Q: What surface does the binder cover on this target, a DUF3168 domain-containing protein from Priestia?

A: A patch spanning an N-terminal helix, several strands and nearby loops. All structures and binding effects here are computed predictions, not experimental findings.

Q: The target is: MSIYSVVMSTLKPLGIPTFPITKRGNHETYITFFLYDDTAAFIADDKEQKTAYYVQVDVWTKDALVFTELYEKVRQTLIGAGFGRGRPSPDLYEEDTQIYHKGLRFYYVLKQ

The starting minibinder, 89 residues long, is: MDFEDFSDEDWEVLGKIHKALNEAFKAEGLDIFKMRNAIDPLADGRFELLFRGPDGREFTVDDVPADNAEEAAEEFVERIAEYHRHHHH

A model of the two together, with the target as the first chain:
């Protein structure tokens, strides 16, 4: 089981197009995610280890009215699935494409 | 190919490409979170890397297999860095 498939399956019920990094195309509203770090979360004498994956999940929308509701729903969905909150990320607005953008950082622990 | 149809092997290839991109962006001093990039799956489990700049100019590095992911990512990021230098001096 990969961290990428965990993110995809966790966000699937939202019904919003979701892509690793980003996707070519003209979407009004979509989610991207990016693995920016991984580290050992638990080490035991040559036994199975747990790895903490650090993931940034970005919410993109051209619709200012749904923007806050959308990224709060994404945050609650990931937390409800066992993601922990990661370090704060900056709020972003991408002026050249005129799309609202919020990055949310999380971590998730997998046995490996 | 749709990401929803990815096998574990497909995700492993994507993970290698993703890690290589992250390392290459870091080496060039570029912030991957601020760049307009795409990883698009192609037929047969290969990938295409696309950059699209704010002026509409784009370039690709395509046919990226897992065993060439690091070299492809380095080439892709170097071209982004060159574009950035020519358009932001």
């Amino acid at each position: 089981m990969s961290i990428y498939s965990v993110v995809m399956s966790t966000l699937k019920p939202l019904g919003i197009p979701t892509f690793p990094i980003t996707k070519r195309g003209n979407h009004e509203t979509y989610i991207t995610f990016f693995l920016y770090d991984d580290t050992a979360a638990f080490i035991a004498d040559d036994k199975e280890q747990k790895t903490a994956y650090y993931v940034q999940v970005d919410v993109w929308t051209k619709d200012a009215l749904v923007f806050t509701e959308l990224y709060e729903k994404v945050r609650q969905t990931l937390i409800g699935a066992g993601f922990g909150r990661g370090r704060p990320s900056p709020d972003l607005y991408e002026e050249d494409t005129q799309i609202y953008h919020k990055g949310l950082r999380f971590y998730y622990v997998l046995k490996q | 190919m749709d990401f929803e149809d990815f096998s574990d092997e497909d995700w492993e290839v994507l993970g290698k490409i993703h890690k290589a991109l992250n390392e290459a962006f870091k080496a060039e001093g570029l912030d991957i979170f601020k760049m307009r990039n795409a990883i698009d799956p192609l037929a047969d489990g290969r990938f295409e890397l696309l950059f699209r700049g704010p002026d509409g100019r784009e370039f690709t590095v395509d046919d990226v297999p897992a065993d060439n992911a690091e070299e492809a990512a380095e080439e892709f990021v170097e071209r982004i860095a060159e574009y950035h230098r020519h358009h932001h001096h």

Is F33R, in a binder loop, worth making?

A: The start has no reliable pose, so F33 has no assignable contacts. No change in binding is expected, and the variant's placement is equally uncertain.

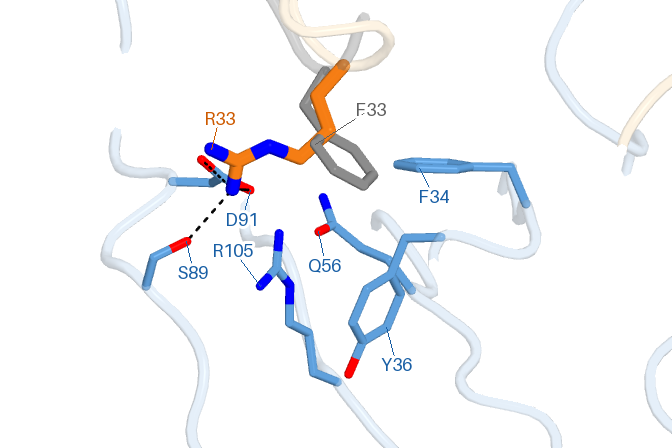
F33R near target F34 and R105, with the old side chain gray, the new one orange and target residues blue. Throughout, dashed lines are the polar contacts of just the one model drawn; a bond that most other predictions lack is treated as absent in the text.

Q: Does the binder bind better with I39N, in its first strand, where contacts are also unknown?

A: No, it is predicted to bind worse. There is still no dependable pose to explain why.

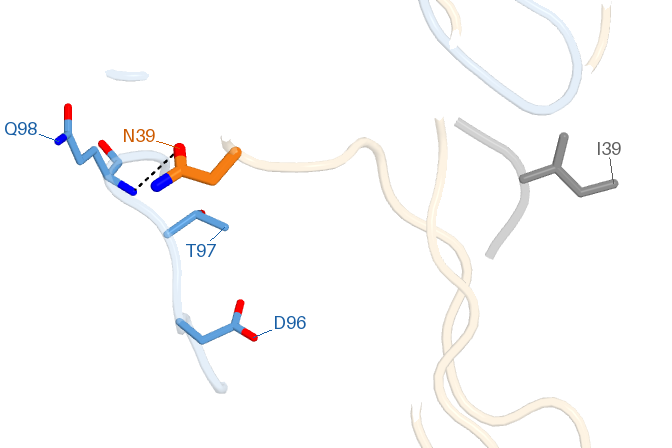
I39N near target D96, T97 and Q98, with the old binder laid onto the new pose.

Q: H18Q, in the first helix, and P37's neighbours aside, N37P, in a loop, replace residues with no known partners. Is the pair a downgrade?

A: No, a predicted upgrade, and it becomes the current lead. A pose emerges: Q18 hydrogen-bonds to target Y4 and packs against I21 and F34, while P37 grazes target I21 and T22. Neither mutation can take sole credit.

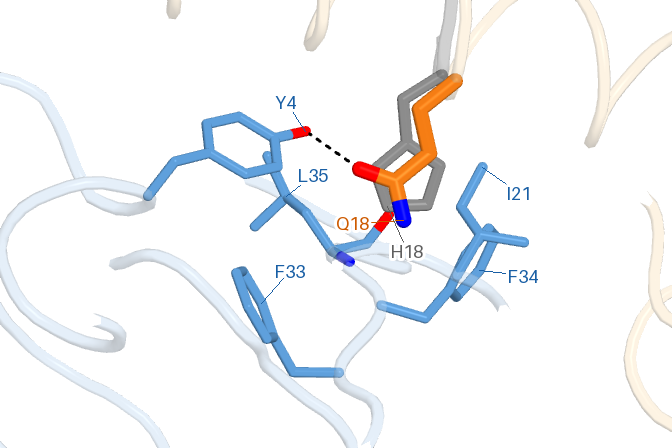
H18Q near target Y4, I21 and F34.

Q: P37L alters that light touch on target I21 and T22. Stronger or weaker?

A: Neither; predicted binding is about equal, so proline stays. Leucine skims the same residues. Binder E48 gains a salt bridge to target R24 and binder R36 leaves target W60, changes that may offset each other.

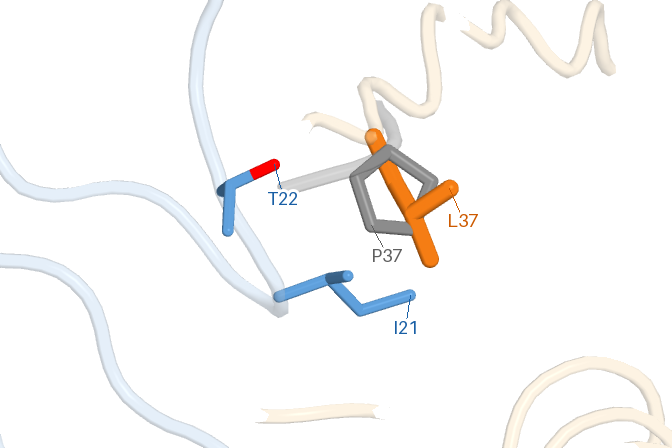
P37L near target I21 and T22.

Q: Binder F33 now rests on target F34 and Q56. Does F33P weaken or strengthen the grip?

A: Neither; the modelled grip is essentially unchanged, and the mutation is dropped. Proline keeps only the F34 contact, suggesting that an aromatic ring is dispensable here.

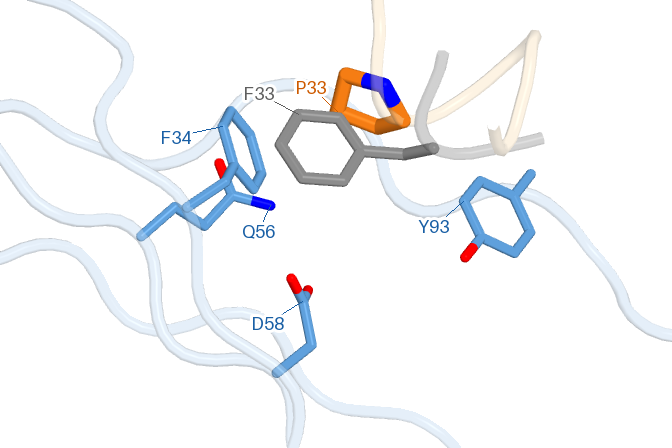
F33P near target F34 and Q56.

Q: Binder E4 and A38 brush target K12 and T22, respectively, and binder D8 packs on target M1 and hydrogen-bonds to its backbone. Which binds more tightly, the variant with E4R, D8N and A38Q or the current lead?

A: The current lead, by prediction. The variant has no trustworthy pose. Removing negative charge near the target's amino terminus and K12 may hurt, but the mutations cannot be separated.

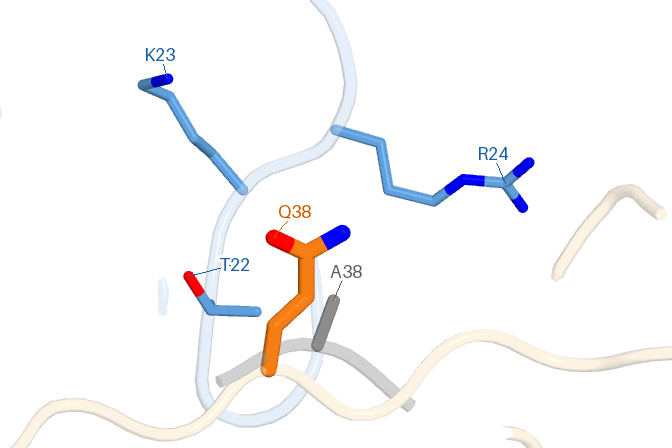
A38Q near target T22, K23 and R24.

Q: Binder Q18 contacts target Y4, I21 and F34, and P37 grazes target I21 and T22. Is Q18H with P37A worth it?

A: Probably not; binding is predicted to fall. The pose becomes uncertain, and either mutation could be responsible.

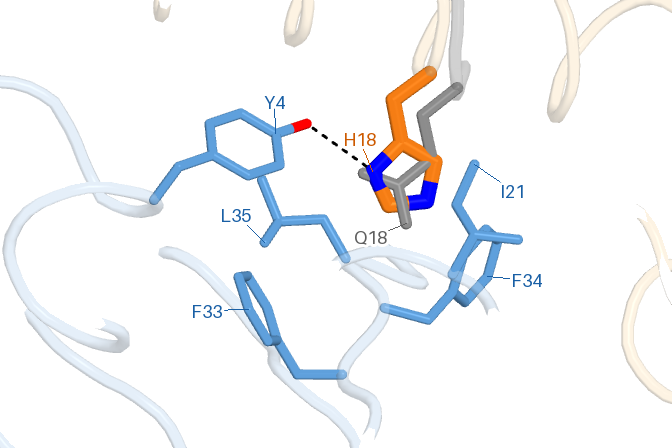
Q18H near target Y4, I21 and F34.

Q: L14, in the binder's first helix, packs against target Y4 and P20. Is binding better with L14F?

A: Yes, better in the model, and F14 is carried forward. It keeps both contacts and adds target I21. The broad ring probably covers this hydrophobic patch more fully.

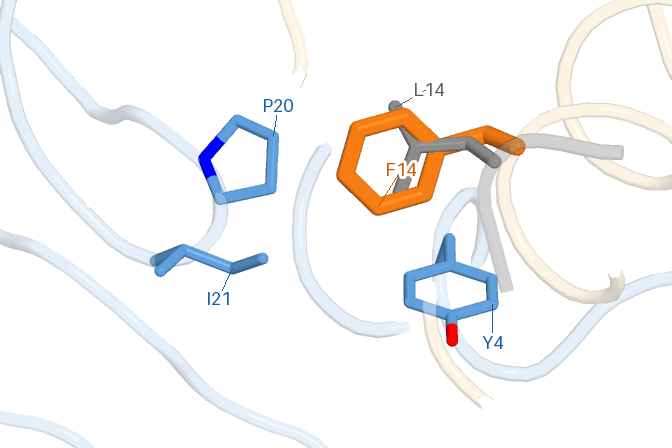
L14F near target Y4, P20 and I21.

Q: N22, on the same helix, only just reaches target F34 and L35. Is N22Q a downgrade?

A: No, a predicted upgrade, which joins the current lead. Q22 merely brushes target L35 and Y36. Elsewhere, binder D8 and W11 engage target S2, while some packing on target F34 and Q56 is lost. The gain may reflect a shift in seating, since Q22's own contacts do not explain it.

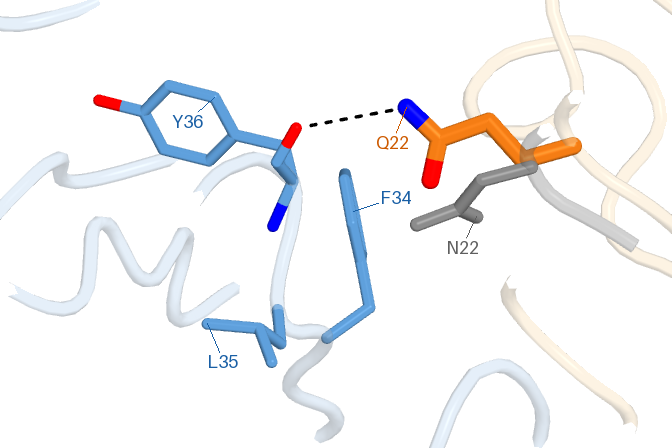
N22Q near target F34, L35 and Y36.

Q: Next come F33R, F51Y and P65D together. Binder F33 lies against target F34 and Y36; the other two have no steady contact. Stronger or weaker?

A: Stronger, by prediction, and all three are kept. R33 packs on target F34 but sits near the like-charged R105, and Y51 and D65 make no lasting contact. Binder Q18 and I32 regain target F34, and binder R36 forms a salt bridge with target E94. Those contacts may account for the gain, but no single mutation can be credited.

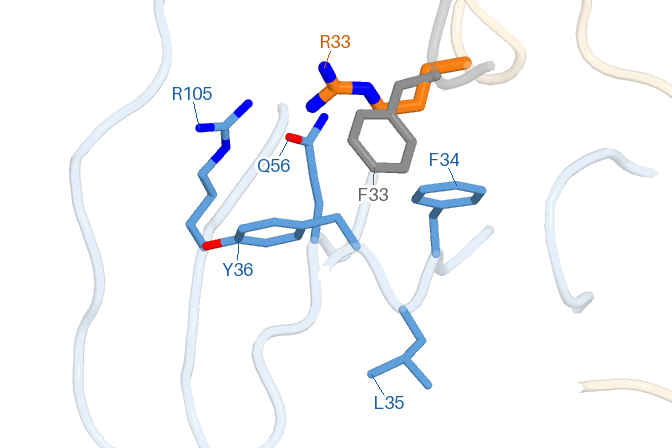
F33R near target F34, Y36 and R105.

Q: That loop residue, R36, also lies against target W60. Does R36V weaken or strengthen the grip?

A: It is predicted to weaken it, so arginine stays. Valine only skims target I21 and T22. Short and uncharged, it presumably can neither reach W60 nor pair with E94.

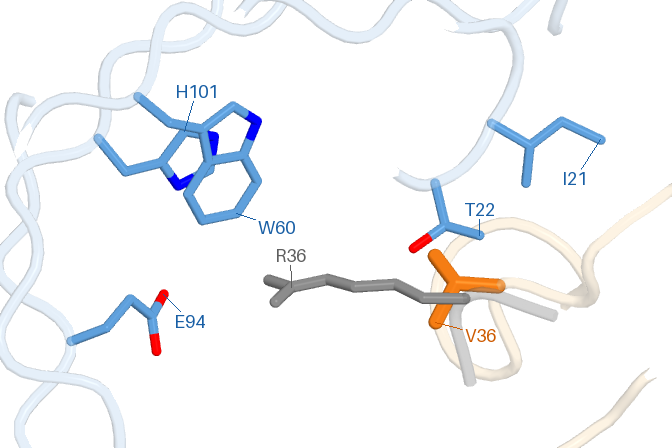
R36V near target I21, T22, W60 and E94.

Q: Binder F14 covers target Y4, P20 and I21. Which binds more tightly, the F14N variant or the current lead?

A: The current lead, by a wide predicted margin. No reliable pose remains. A small polar amide probably cannot cover a patch that accepts leucine and prefers phenylalanine.

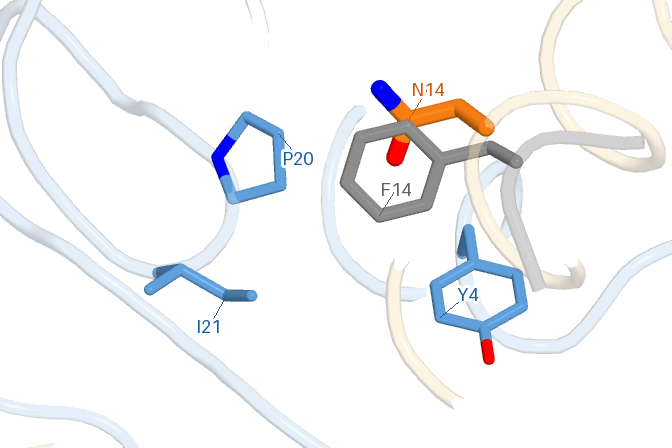
F14N near target Y4, P20 and I21.

Q: Binder G15 hardly touches target Y4. Is G15M worth it?

A: Probably, yes. A gain in binding is predicted, and M15 enters the current lead. It packs against target Y4 and L35, likely filling space that glycine leaves empty. Methionine also generally suits a helix better.

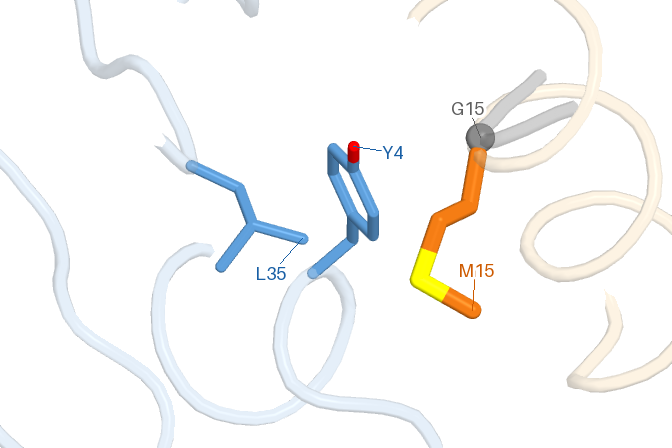
G15M near target Y4 and L35.

Q: Binder Q18 now hydrogen-bonds to target Y4 and the L35 backbone and packs on I21 and F34. P37 still grazes target I21 and T22, and A43 has no steady partner. Is binding better with Q18H, P37A and A43D together?

A: No, it is predicted to be far worse. The pose is no longer dependable, and this variant alone cannot assign the blame.

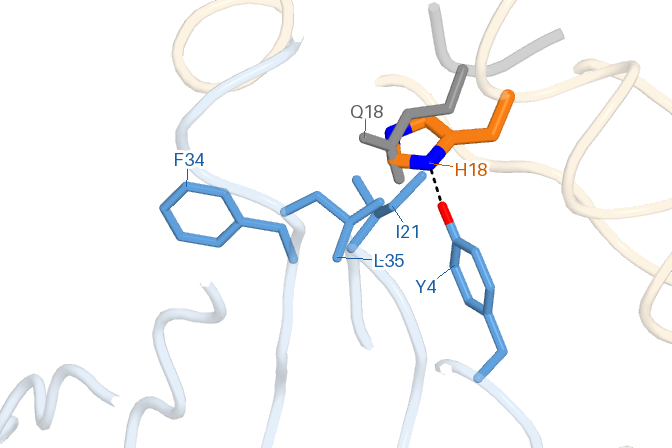
Q18H near target Y4, I21, F34 and L35.

Q: Is P37A alone, at that light contact with target I21 and T22, a downgrade?

A: Yes, a large predicted downgrade. A37 gains a backbone hydrogen bond to target T22, but binder D8 loses its bonds to target M1 and S2, and binder M15 leaves target L35. Alanine may let the binder shift. Leucine is tolerated in an earlier lead, so proline's rigidity is unlikely to be the whole explanation.

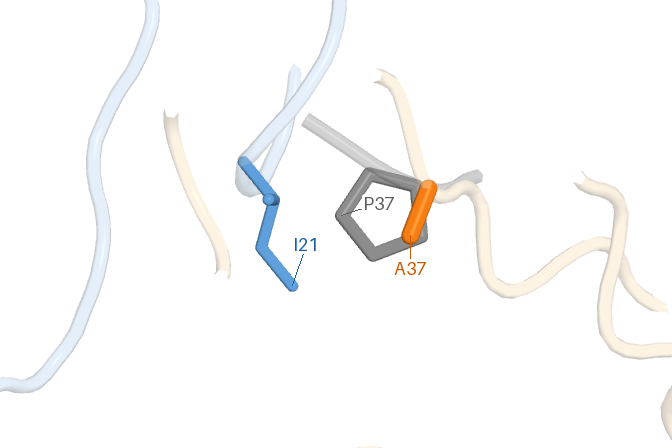
P37A near target I21.

Q: Q18H alone replaces the glutamine contacting target Y4, I21, F34 and L35. Stronger or weaker?

A: Much weaker in the model. Histidine still hydrogen-bonds to target Y4 and packs on Y4, I21 and L35, but loses F34 and the L35 backbone bond. Binder F3 also leaves target R24, and binder D8 leaves target M1. The rigid ring probably cannot reproduce the bonding geometry of glutamine's flexible amide.

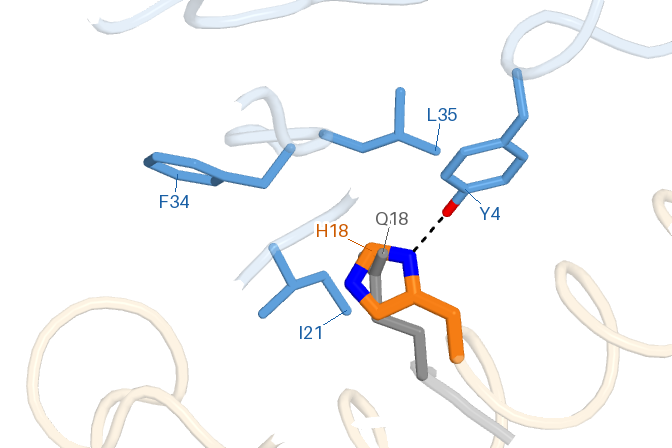
Q18H near target Y4, I21, F34 and L35.

Q: Does Q18G, at the same contacts, weaken or strengthen the grip?

A: It is predicted to weaken it greatly. Glycine makes no steady contact, and binder M15, K19 and I32 lose target L35, D38 and F34, respectively. Glutamine's side chain appears to anchor this region.

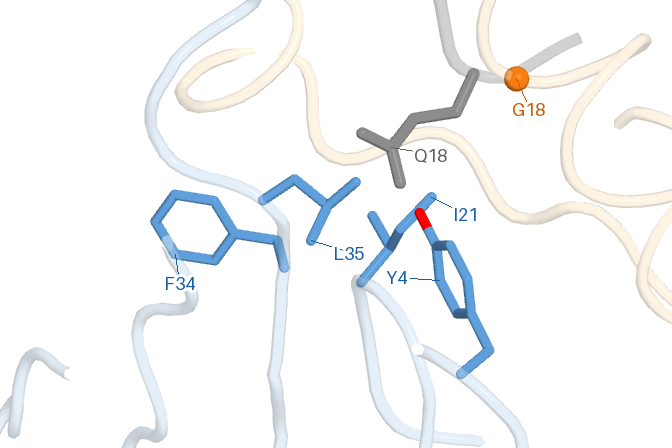
Q18G near target Y4, I21, F34 and L35.

Q: Which design is best overall?

A: The one carrying L14F, G15M, H18Q, N22Q, F33R, N37P, F51Y and P65D. It has a confidently modelled interface and is predicted to bind far better than the start.

Its sequence is: MDFEDFSDEDWEVFMKIQKALQEAFKAEGLDIRKMRPAIDPLADGRFELLYRGPDGREFTVDDVDADNAEEAAEEFVERIAEYHRHHHH

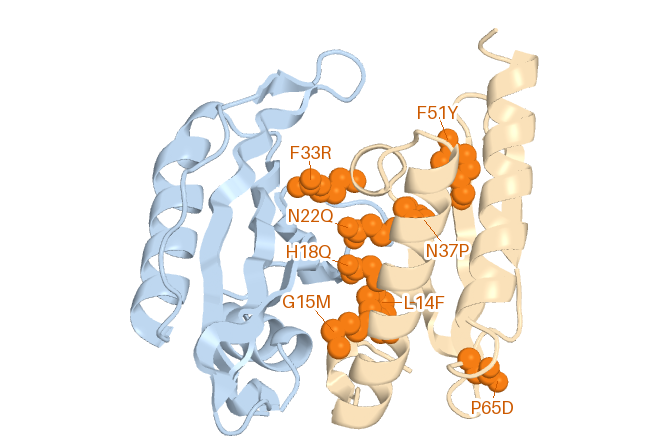
The final complex, with the target pale blue, the binder pale orange and side chains that differ from the start as orange spheres.

Q: What does this target want from a binder?

A: The predictions favor a helix laying large hydrophobic side chains, W11, F14 and M15, across target Y4 and the nearby P20, I21 and L35. Beside them, glutamine at binder position 18 bonds to target Y4 and the L35 backbone. Glutamine is also preferred to asparagine at 22, and arginine at 36 suits target W60 and E94.

Binder D8 bonds to the target's first two residues, and binder K19 and D40 pair with target D38 and R24, though none of these is tested alone. Binder position 33 appears tolerant, and 37 takes proline or, in an earlier lead, leucine.

The predictions argue against a small polar residue at binder position 14, glycine at 15, histidine or glycine at 18, valine at 36 and alanine at 37.